A phenylalanine juts from a helix in the middle of the binding site studied here, on a DUF4041 domain-containing protein from Acinetobacter. The binder was a 91-residue miniprotein. Every structure and outcome below came from prediction, and none was measured at the bench.

Target: MAQRGRPAKVLSSSDLSELLLFIRSLPFIKKNQENALNLLQRAEQDFDEAEMKVLKSADREKLLFQQRQGLLEQIKLKEKNQQKLFENELEILALEKNRQEREDFFRLDRALESYMKIQKAVLNDRIRLENERRRDVLKKSGKSISEAQKRRNEQNRRKYELGGAVLAAFKKLNKDIESLTPEQIQNIIINNITFVKQVKHSEIFKEVAKHQENYFKQRNLFLDVLDGLTKWSKSNKKLSTIEIEKRKSKYEE

Starting binder: MSRAERLLRILRALMRALFENNDEFADFNAEAQRRALRAFRRYDADNPEDNLEELEEEVREVARRMGLDPDAELEIRVRGDDAELRLVRRR

Folding the sequences together gives this model.
Amino acid sequence: MAQRGRPAKVLSSSDLSELLLFIRSLPFIKKNQENALNLLQRAEQDFDEAEMKVLKSADREKLLFQQRQGLLEQIKLKEKNQQKLFENELEILALEKNRQEREDFFRLDRALESYMKIQKAVLNDRIRLENERRRDVLKKSGKSISEAQKRRNEQNRRKYELGGAVLAAFKKLNKDIESLTPEQIQNIIINNITFVKQVKHSEIFKEVAKHQENYFKQRNLFLDVLDGLTKWSKSNKKLSTIEIEKRKSKYEE
Amino acid sequence: MSRAERLLRILRALMRALFENNDEFADFNAEAQRRALRAFRRYDADNPEDNLEELEEEVREVARRMGLDPDAELEIRVRGDDAELRLVRRR
């Protein structure tokens, strides 16, 4: 069950006018937007609690829609600038070109919502984890959650911290992954680690690794040894040993 | 230069390019990576030279998947000790 949010925003006359213009600008509207539109068209705008709840829900939907449109414009800018696009971004662009019918309009909207959820998951989870840490620091006694729920919350916090570490690592590498799907990120990580593992299992690299402990020195010596291998050998282990002996002192200095 | 020596030079250049991509954690073409590693494993396994035709085709296919002209890259010239070749062409 979600915690109670902050006090509900009071919608000003300006907020209601903007909401009306927004809903009227849409080619297709949802049922809650239709209900809000009917309320906004009334001459008397003295709304009761239930009517104001409808208007606040529609205002929230307006803000979310505008955020999704902002993401769509960013994807279109990436295409215009000939930047690499991932499969989900290509799907969004295809849906955008075919938004002539009611169903196509909402298909695009759902695709953007899914895209936004993935991109914001780690950032929003950092904010949530900080709030949970503040509650834990202030908690002294008497206030408790069941052990099962406490374990679940801790597992979720750990998962979000791990996601944040991935984002931070790629930021340090100057690689923007915020537009990538989790599957795409997983494939990049797996492919790069698998490459190194498969090279390390080669006989040539195993011989090199006997002479250096630091991976980068091992890798550089390995590449230098490869430059020295000029023959197809029946025993690359012995030939590699000879080339290693010629070159290993370079990396001891 | 023998065919075997030319293929070894290209294989070394491809391995350097793969490590350069790995240093940048690149979104590398997974099939090109698998083929390059397969070619390297055939060399690493002390294969006799009678498999050179298969190795050449694997090396050429890796070059294509990296966006390189395989015929241009197979005419690599050696100049000094730093005959490192940039396999990144035609972007």
């Amino acid at each position: 069950m979600a915690q109670r949010g902050r006090p509900a925003k009071v919608l000003s006359s300006s907020d209601l006018s903007e909401l009306l213009l927004f809903i009227r600008s849409l080619p297709f509207i949802k049922k809650n937007q239709e209900n809000a539109l009917n309320l906004l068209q009334r001459a008397e705008q003295d709304f009761d609690e239930a009517e104001m709840k409808v208007l606040k829900s529609a205002d929230r939907e307006k803000l979310l829609f505008q955020q999704r449109q902002g993401l769509l414009e960013q994807i279109k800018l990436k295409e215009k600038n000939q930047q690499k696009l991932f499969e989900n971004e290509l799907e969004i662009l295809a849906l955008e070109k075919n938004r002539q019918e009611r169903e196509d309009f909402f298909r695009l909207d759902r695709a953007l919502e899914s895209y936004m959820k993935i991109q914001k998951a780690v950032l929003n989870d950092r904010i949530r984890l900080e709030n949970e840490r503040r509650r834990d620091v202030l908690k002294k006694s008497g206030k408790s959650i069941s052990e099962a729920q406490k374990r679940r919350n801790e597992q979720n916090r750990r998962k979000y911290e791990l996601g944040g570490a991935v984002l931070a690592a790629f930021k340090k590498l100057n690689k923007d992954i915020e537009s990538l799907t989790p599957e795409q990120i997983q494939n990049i990580i797996i492919n790069n680690i698998t490459f190194v593992k498969q090279v390390k299992h080669s006989e040539i690299f195993k011989e090199v690794a006997k002479h250096q402990e630091n991976y980068f020195k091992q890798r550089n010596l390995f590449l230098d040894v490869l430059d020295g291998l000029t023959k197809w050998s029946k025993s690359n282990k012995k030939l590699s040993t000879i080339e290693i002996e010629k070159r290993k002192s370079k990396y001891e200095e | 230069m023998s065919r075997a020596e030319r293929l070894l030079r290209i294989l070394r250049a491809l391995m350097r390019a793969l490590f350069e991509n790995n240093d940048e954690f690149a979104d590398f073409n997974a099939e090109a990576q698998r083929r390059a590693l397969r070619a390297f494993r055939r060399y690493d396994a002390d294969n006799p030279e009678d498999n050179l035709e298969e190795l050449e085709e694997e090396v050429r296919e890796v070059a294509r998947r990296m966006g390189l002209d395989p015929d241009a890259e197979l005419e690599i010239r050696v100049r000094g000790d730093d005959a490192e070749l940039r396999l990144v062409r035609r972007r």

That phenylalanine, target F195, lay against the binder's first two helices. Throughout, residues numbered up to 91 belong to the binder, and those from 170 upward to the target.

## Round 1

Changing L to M at position 8 and F to Y at position 40 seemed to hurt predicted binding badly. L8, on helix 1, had rested against T230, K231 and W232, while F40, on helix 2, met S202, I204, F222 and L226. No reliable complex emerged. A hydroxyl may have suited those mostly nonpolar neighbors poorly, but neither mutation was tested alone.

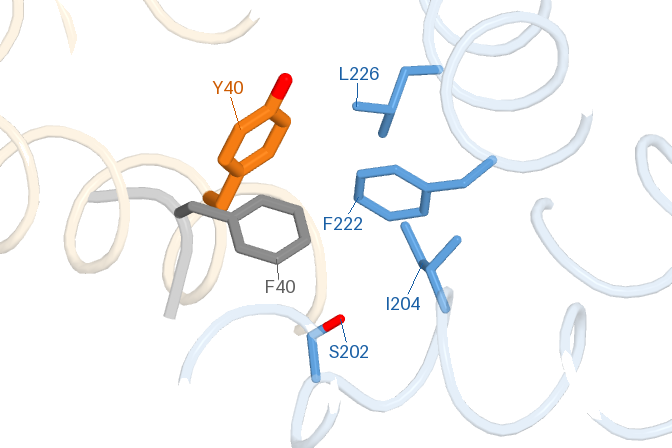
F to Y at position 40 near S202, I204, F222 and L226, with the old side chain gray, the new one orange and target residues blue. Here and below, any dashes link polar atoms that lie close in one sampled model; a bond that most other predictions lack is treated as absent in the text.

## Round 2

Carrying F to Y at position 19 and R to E at position 41, the binder was predicted to attach far less firmly. F19, on helix 1, had nestled among F195, V199, R219, F222 and L223, whereas R41, on helix 2, only grazed Q198. The variant found no dependable placement. Burying a hydroxyl was the likelier cost, though the charge reversal could have contributed.

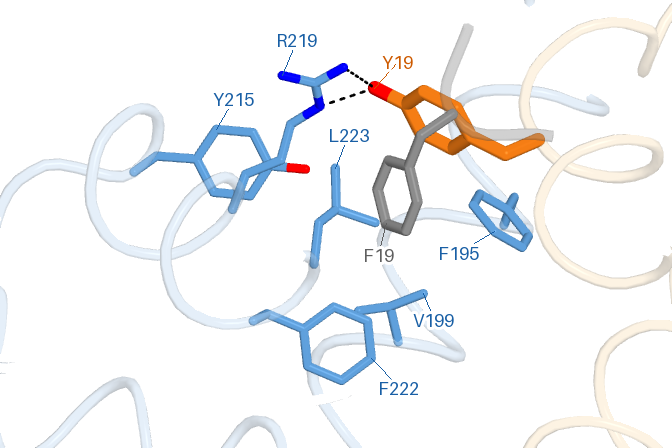
F to Y at position 19 among F195, V199, Y215, R219, F222 and L223.

## Round 3

Y to F at position 43 seemed to leave predicted affinity intact. On helix 2, the tyrosine had touched I204, L229 and W232, and its backbone had hydrogen-bonded to N236. Phenylalanine showed only a backbone hydrogen bond to W232, suggesting that the old contacts were dispensable. The starting binder remained the working design.

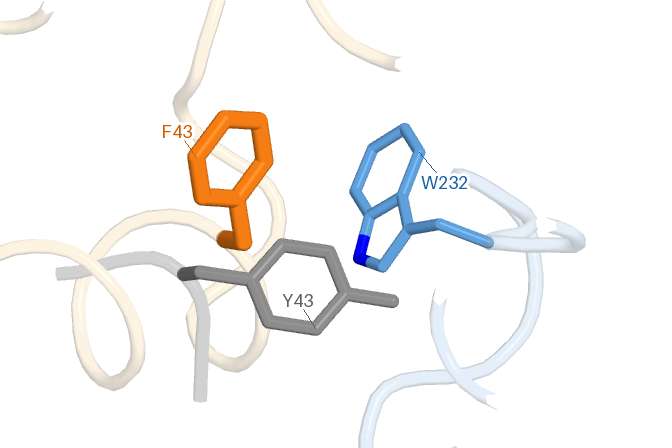
Y to F at position 43 beside W232, with the old binder overlaid on the new pose.

## Round 4

The variant with L to W at position 18 lost much of its predicted affinity. This helix 1 leucine had leaned on F195, and with tryptophan the complex could not be modelled with confidence. The large indole probably crowded a close fit.

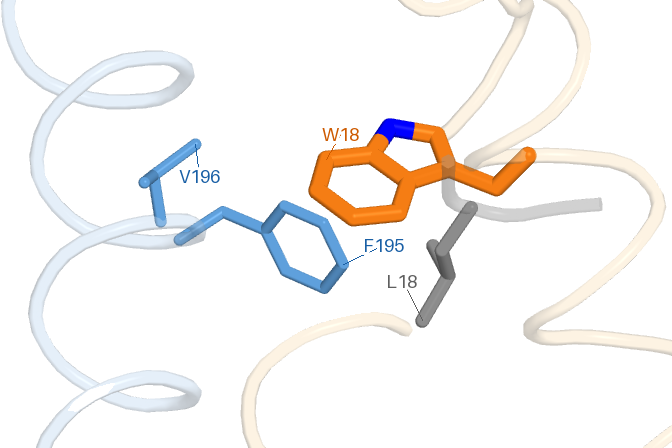
L to W at position 18 near F195 and V196, with the variant overlaid on the earlier pose.

## Round 5

Our calculations indicated that D to G at position 46 favored complex formation. The loop aspartate had brushed S233, K234 and S235, and glycine only skimmed W232, S233, K234 and N236. Elsewhere, Y43 gained a hydrogen bond to the K231 backbone, and R12 lost one to the L226 backbone. Glycine may have let the loop settle more comfortably. This variant became the working design.

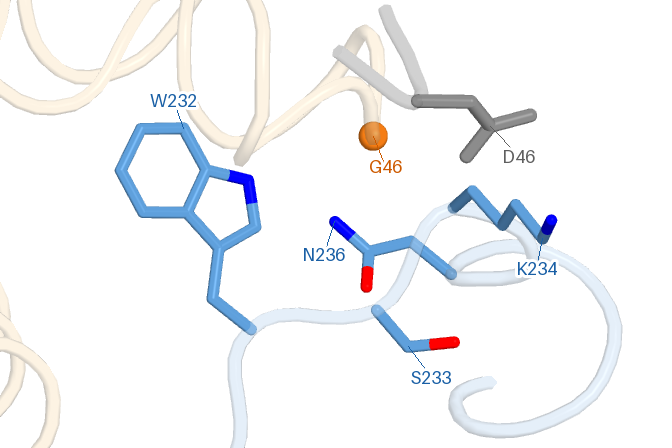
D to G at position 46 near W232, S233, K234 and N236, with the old binder overlaid on the new pose.

## Round 6

With N to S at position 22, recognition of the target was expected to deteriorate. Near the end of helix 1, asparagine had hydrogen-bonded to both the side chain and backbone of N192 and rested on F195. Serine, apparently too short to reach, made no lasting contact. The hydrogen bonds from Q33 and Y43 to the target backbone also disappeared.

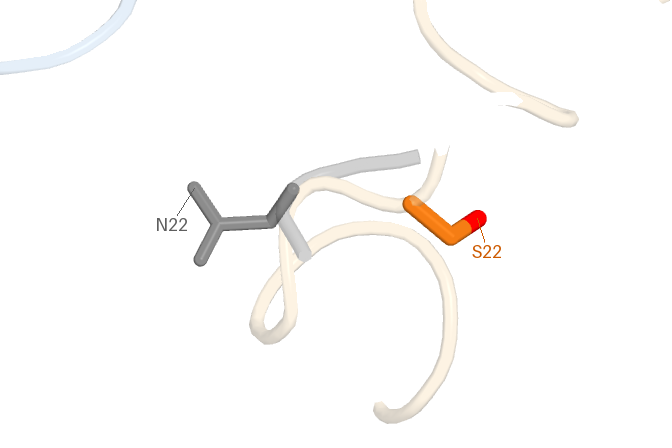
N to S at position 22, with the old binder overlaid on the new pose and no target residue close enough to draw.

## Round 7

Changing F to Y at position 19 and L to S at position 37 seemed to do great harm to predicted binding. No credible pose remained. F19 had filled its largely hydrophobic pocket, and L37, on helix 2, had covered F195 and Q198 in the starting complex. Both mutations put hydroxyls where nonpolar packing had been. Tyrosine at 19 had now accompanied two steep losses, though never alone.

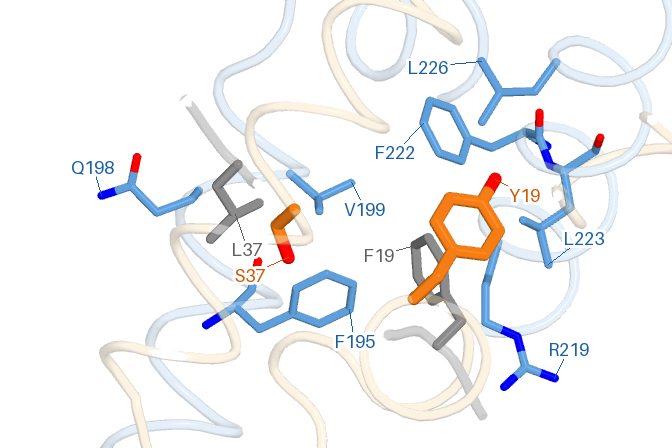
F to Y at position 19 and L to S at position 37 near F195, Q198, V199 and F222, with the variant overlaid on the earlier pose.

## Round 8

Carrying Q to S at position 33, the binder was modelled as attaching much less firmly. This helix 2 glutamine had lain against N191 and hydrogen-bonded to its backbone. The serine variant gave no trustworthy pose, so the contribution of that bond was unclear. Serine is a weak helix former and may have unsettled helix 2.

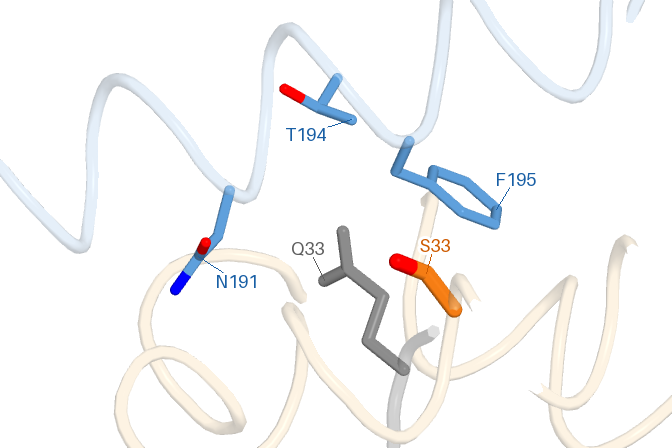
Q to S at position 33 near N191, T194 and F195, with the variant overlaid on the earlier pose.

## Round 9

F to Y at position 28, with F to Q at position 40, seemed to diminish predicted affinity sharply. F28, in a loop, had scarcely reached N191, but F40 had been seated against S202, I204 and F222. The variant could not be placed reliably. As in round 1, a more polar residue at 40 was a plausible but unisolated cause.

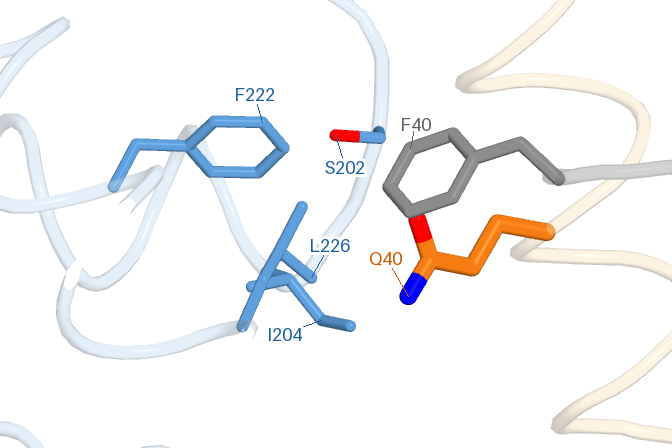
F to Q at position 40 near S202, I204, F222 and L226, with the variant overlaid on the earlier pose.

## Round 10

The variant with D to S at position 44 and R to S at position 79 suffered a large loss of predicted affinity. D44, in the loop after helix 2, had touched S202 and E203 and hydrogen-bonded to the backbones of E203 and I204. Serine made only a backbone hydrogen bond to W232, and Y43 left I204. Losing the carboxylate probably freed this loop. Position 79, on a strand, had no lasting target contact either way, though an effect on folding remained possible.

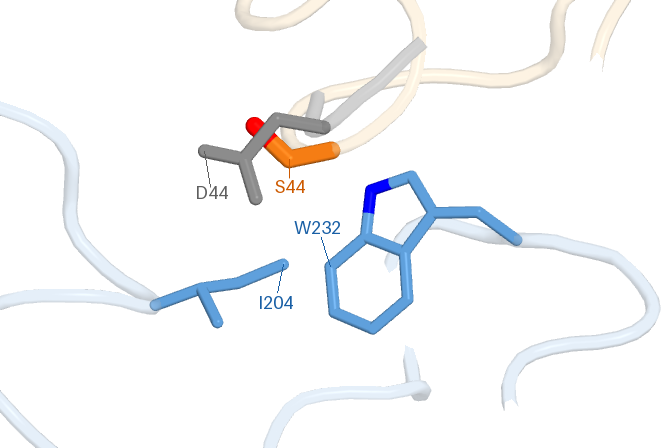
D to S at position 44 near I204 and W232, with the old binder overlaid on the new pose.

## Round 11

Our calculations indicated that F to V at position 28, with A to P at position 30, favored complex formation. Both positions only grazed N191 before and after, so the contacts did not explain the gain. Proline often suits the start of a helix and may have steadied helix 2, but valine could equally have helped. Both mutations entered the working design.

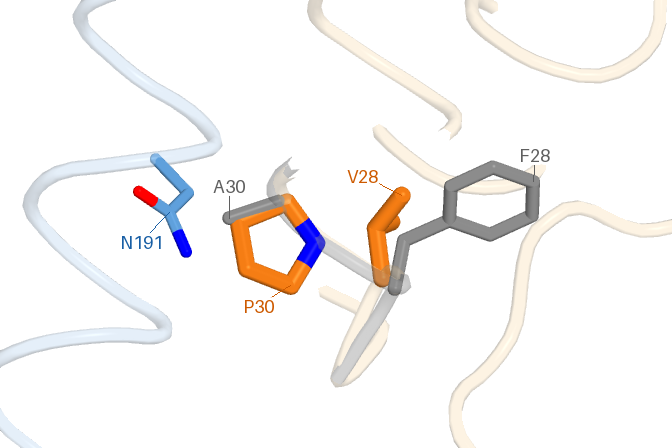
F to V at position 28 and A to P at position 30 beside N191, with the old binder overlaid on the new pose.

## Round 12

With E to K at position 24 and Q to A at position 33, recognition of the target was predicted to improve. Position 24, ending helix 1, stayed at the fringe of K175. Alanine gave up the hydrogen bond to the N191 backbone but kept contact with F195. The binder shifted: E5 reached K231 and R9 reached T230, while L8 left K231 and W232, and R16 lost its salt bridge to D227.

The glutamine's hydrogen bond therefore appeared dispensable here. Alanine favors helices more than the serine of round 8 does, although the accompanying mutations prevented a clean comparison. Both changes joined the working design.

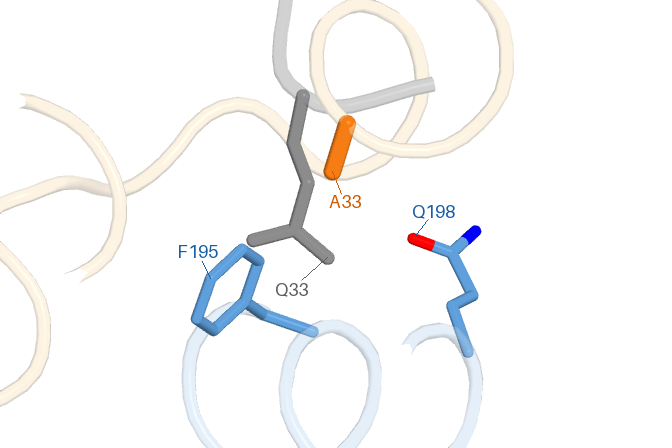
Q to A at position 33 near F195 and Q198, with the old binder overlaid on the new pose.

## Round 13

Changing P to Y at position 30 seemed to do little to predicted binding. In the shifted pose, proline sat against N191 and T194, with a backbone hydrogen bond to Q198. Tyrosine lost that bond but spread over N191, T194, F195 and Q198, perhaps compensating. The working design kept proline.

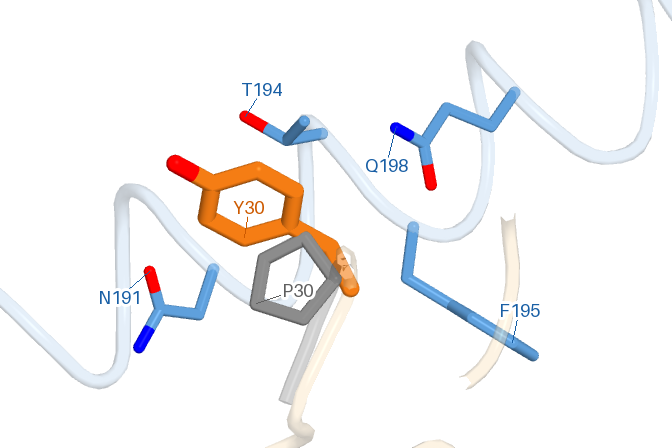
P to Y at position 30 against N191, T194, F195 and Q198.

## Round 14

Carrying P to R at position 30, the binder was predicted to hold far less firmly. Arginine touched T194 and Q198 but lost N191 and the backbone hydrogen bond. D23 traded its salt bridge with R219 for one with K175, and F25 left F170. Since tyrosine had been tolerated, charge or flexibility seemed a likelier problem than size.

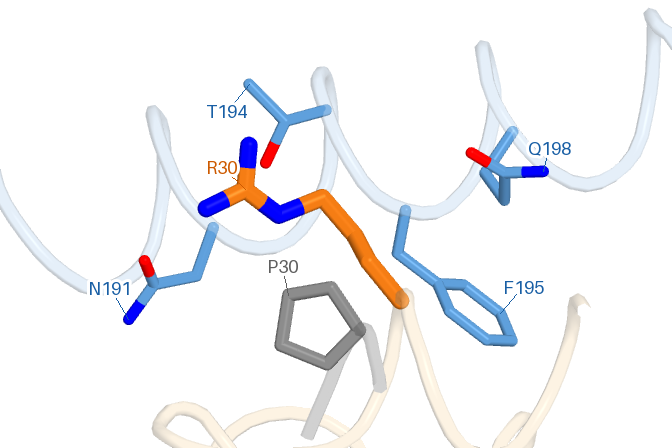
P to R at position 30 near N191, T194, F195 and Q198.

## Round 15

R to L at position 9, with P to A at position 30, seemed to diminish predicted affinity greatly. R9, on helix 1, had rested on T230 despite the nearby positive charge of K231, and P30 had met N191, T194 and Q198. No convincing complex formed. Earlier working designs had tolerated alanine at 30, which cast suspicion on leucine, but the pose had since shifted.

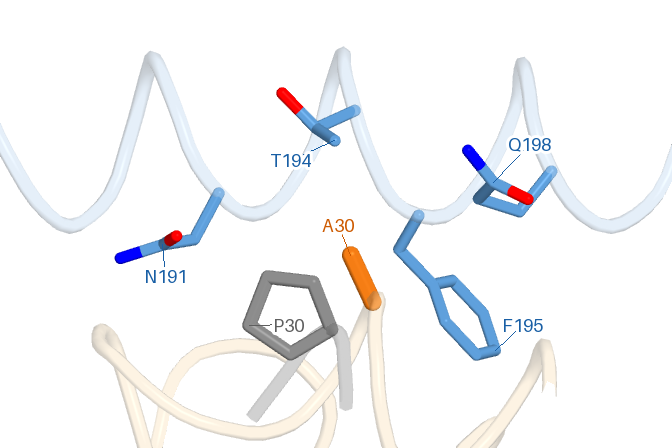
P to A at position 30 near N191, T194, F195 and Q198.

## Round 16

The variant with F to A at position 19 and F to Y at position 25 lost a great deal of predicted affinity and had no dependable pose. Alanine would have left the F19 pocket mostly empty. F25, in the loop after helix 1, had lain among F170, L173, I188, I189 and N192, where a hydroxyl might be costly to bury. Either mutation could have been responsible.

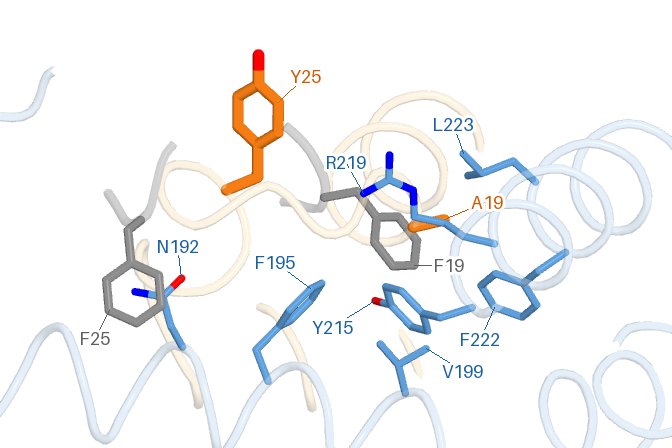
F to A at position 19 and F to Y at position 25 near N192, F195, V199, R219, F222 and L223, with the variant overlaid on the earlier pose.

## The resulting design

The best design came from round 12 and carried K24, V28, P30, A33 and G46. Its interface was modelled with confidence, and it was predicted to bind far better than the starting binder.

Final binder: MSRAERLLRILRALMRALFENNDKFADVNPEAARRALRAFRRYDAGNPEDNLEELEEEVREVARRMGLDPDAELEIRVRGDDAELRLVRRR

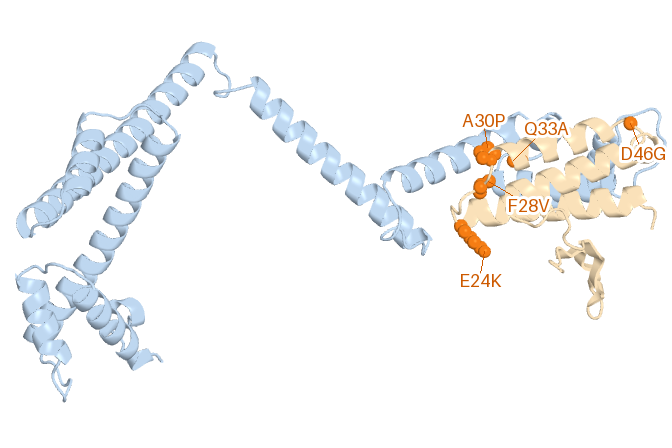
The final complex, with the target pale blue, the binder pale orange and side chains that differ from the start as orange spheres.

## What the target wanted

The predictions favored a hydrophobic core around target F195, supplied by binder M15, L18, F19 and A33. They favored keeping phenylalanine at 19 for the pocket by V199, F222 and L223, at 25 for the patch by F170 and I189, and at 40 beside L226, although those three were only ever changed alongside other mutations.

Around that core, they favored an asparagine at 22 to hydrogen-bond with N192 and, less certainly, an aspartate at 44 to tether its loop, which finally lay against L239 and S240. Glycine suited position 46, and either proline or tyrosine suited 30. The gains all came from the margins of the interface, without new side-chain hydrogen bonds at the mutated positions.

The predictions argued against tryptophan at 18, serine at 22 or 33, and arginine at 30, and more tentatively against polar groups in the hydrophobic pockets.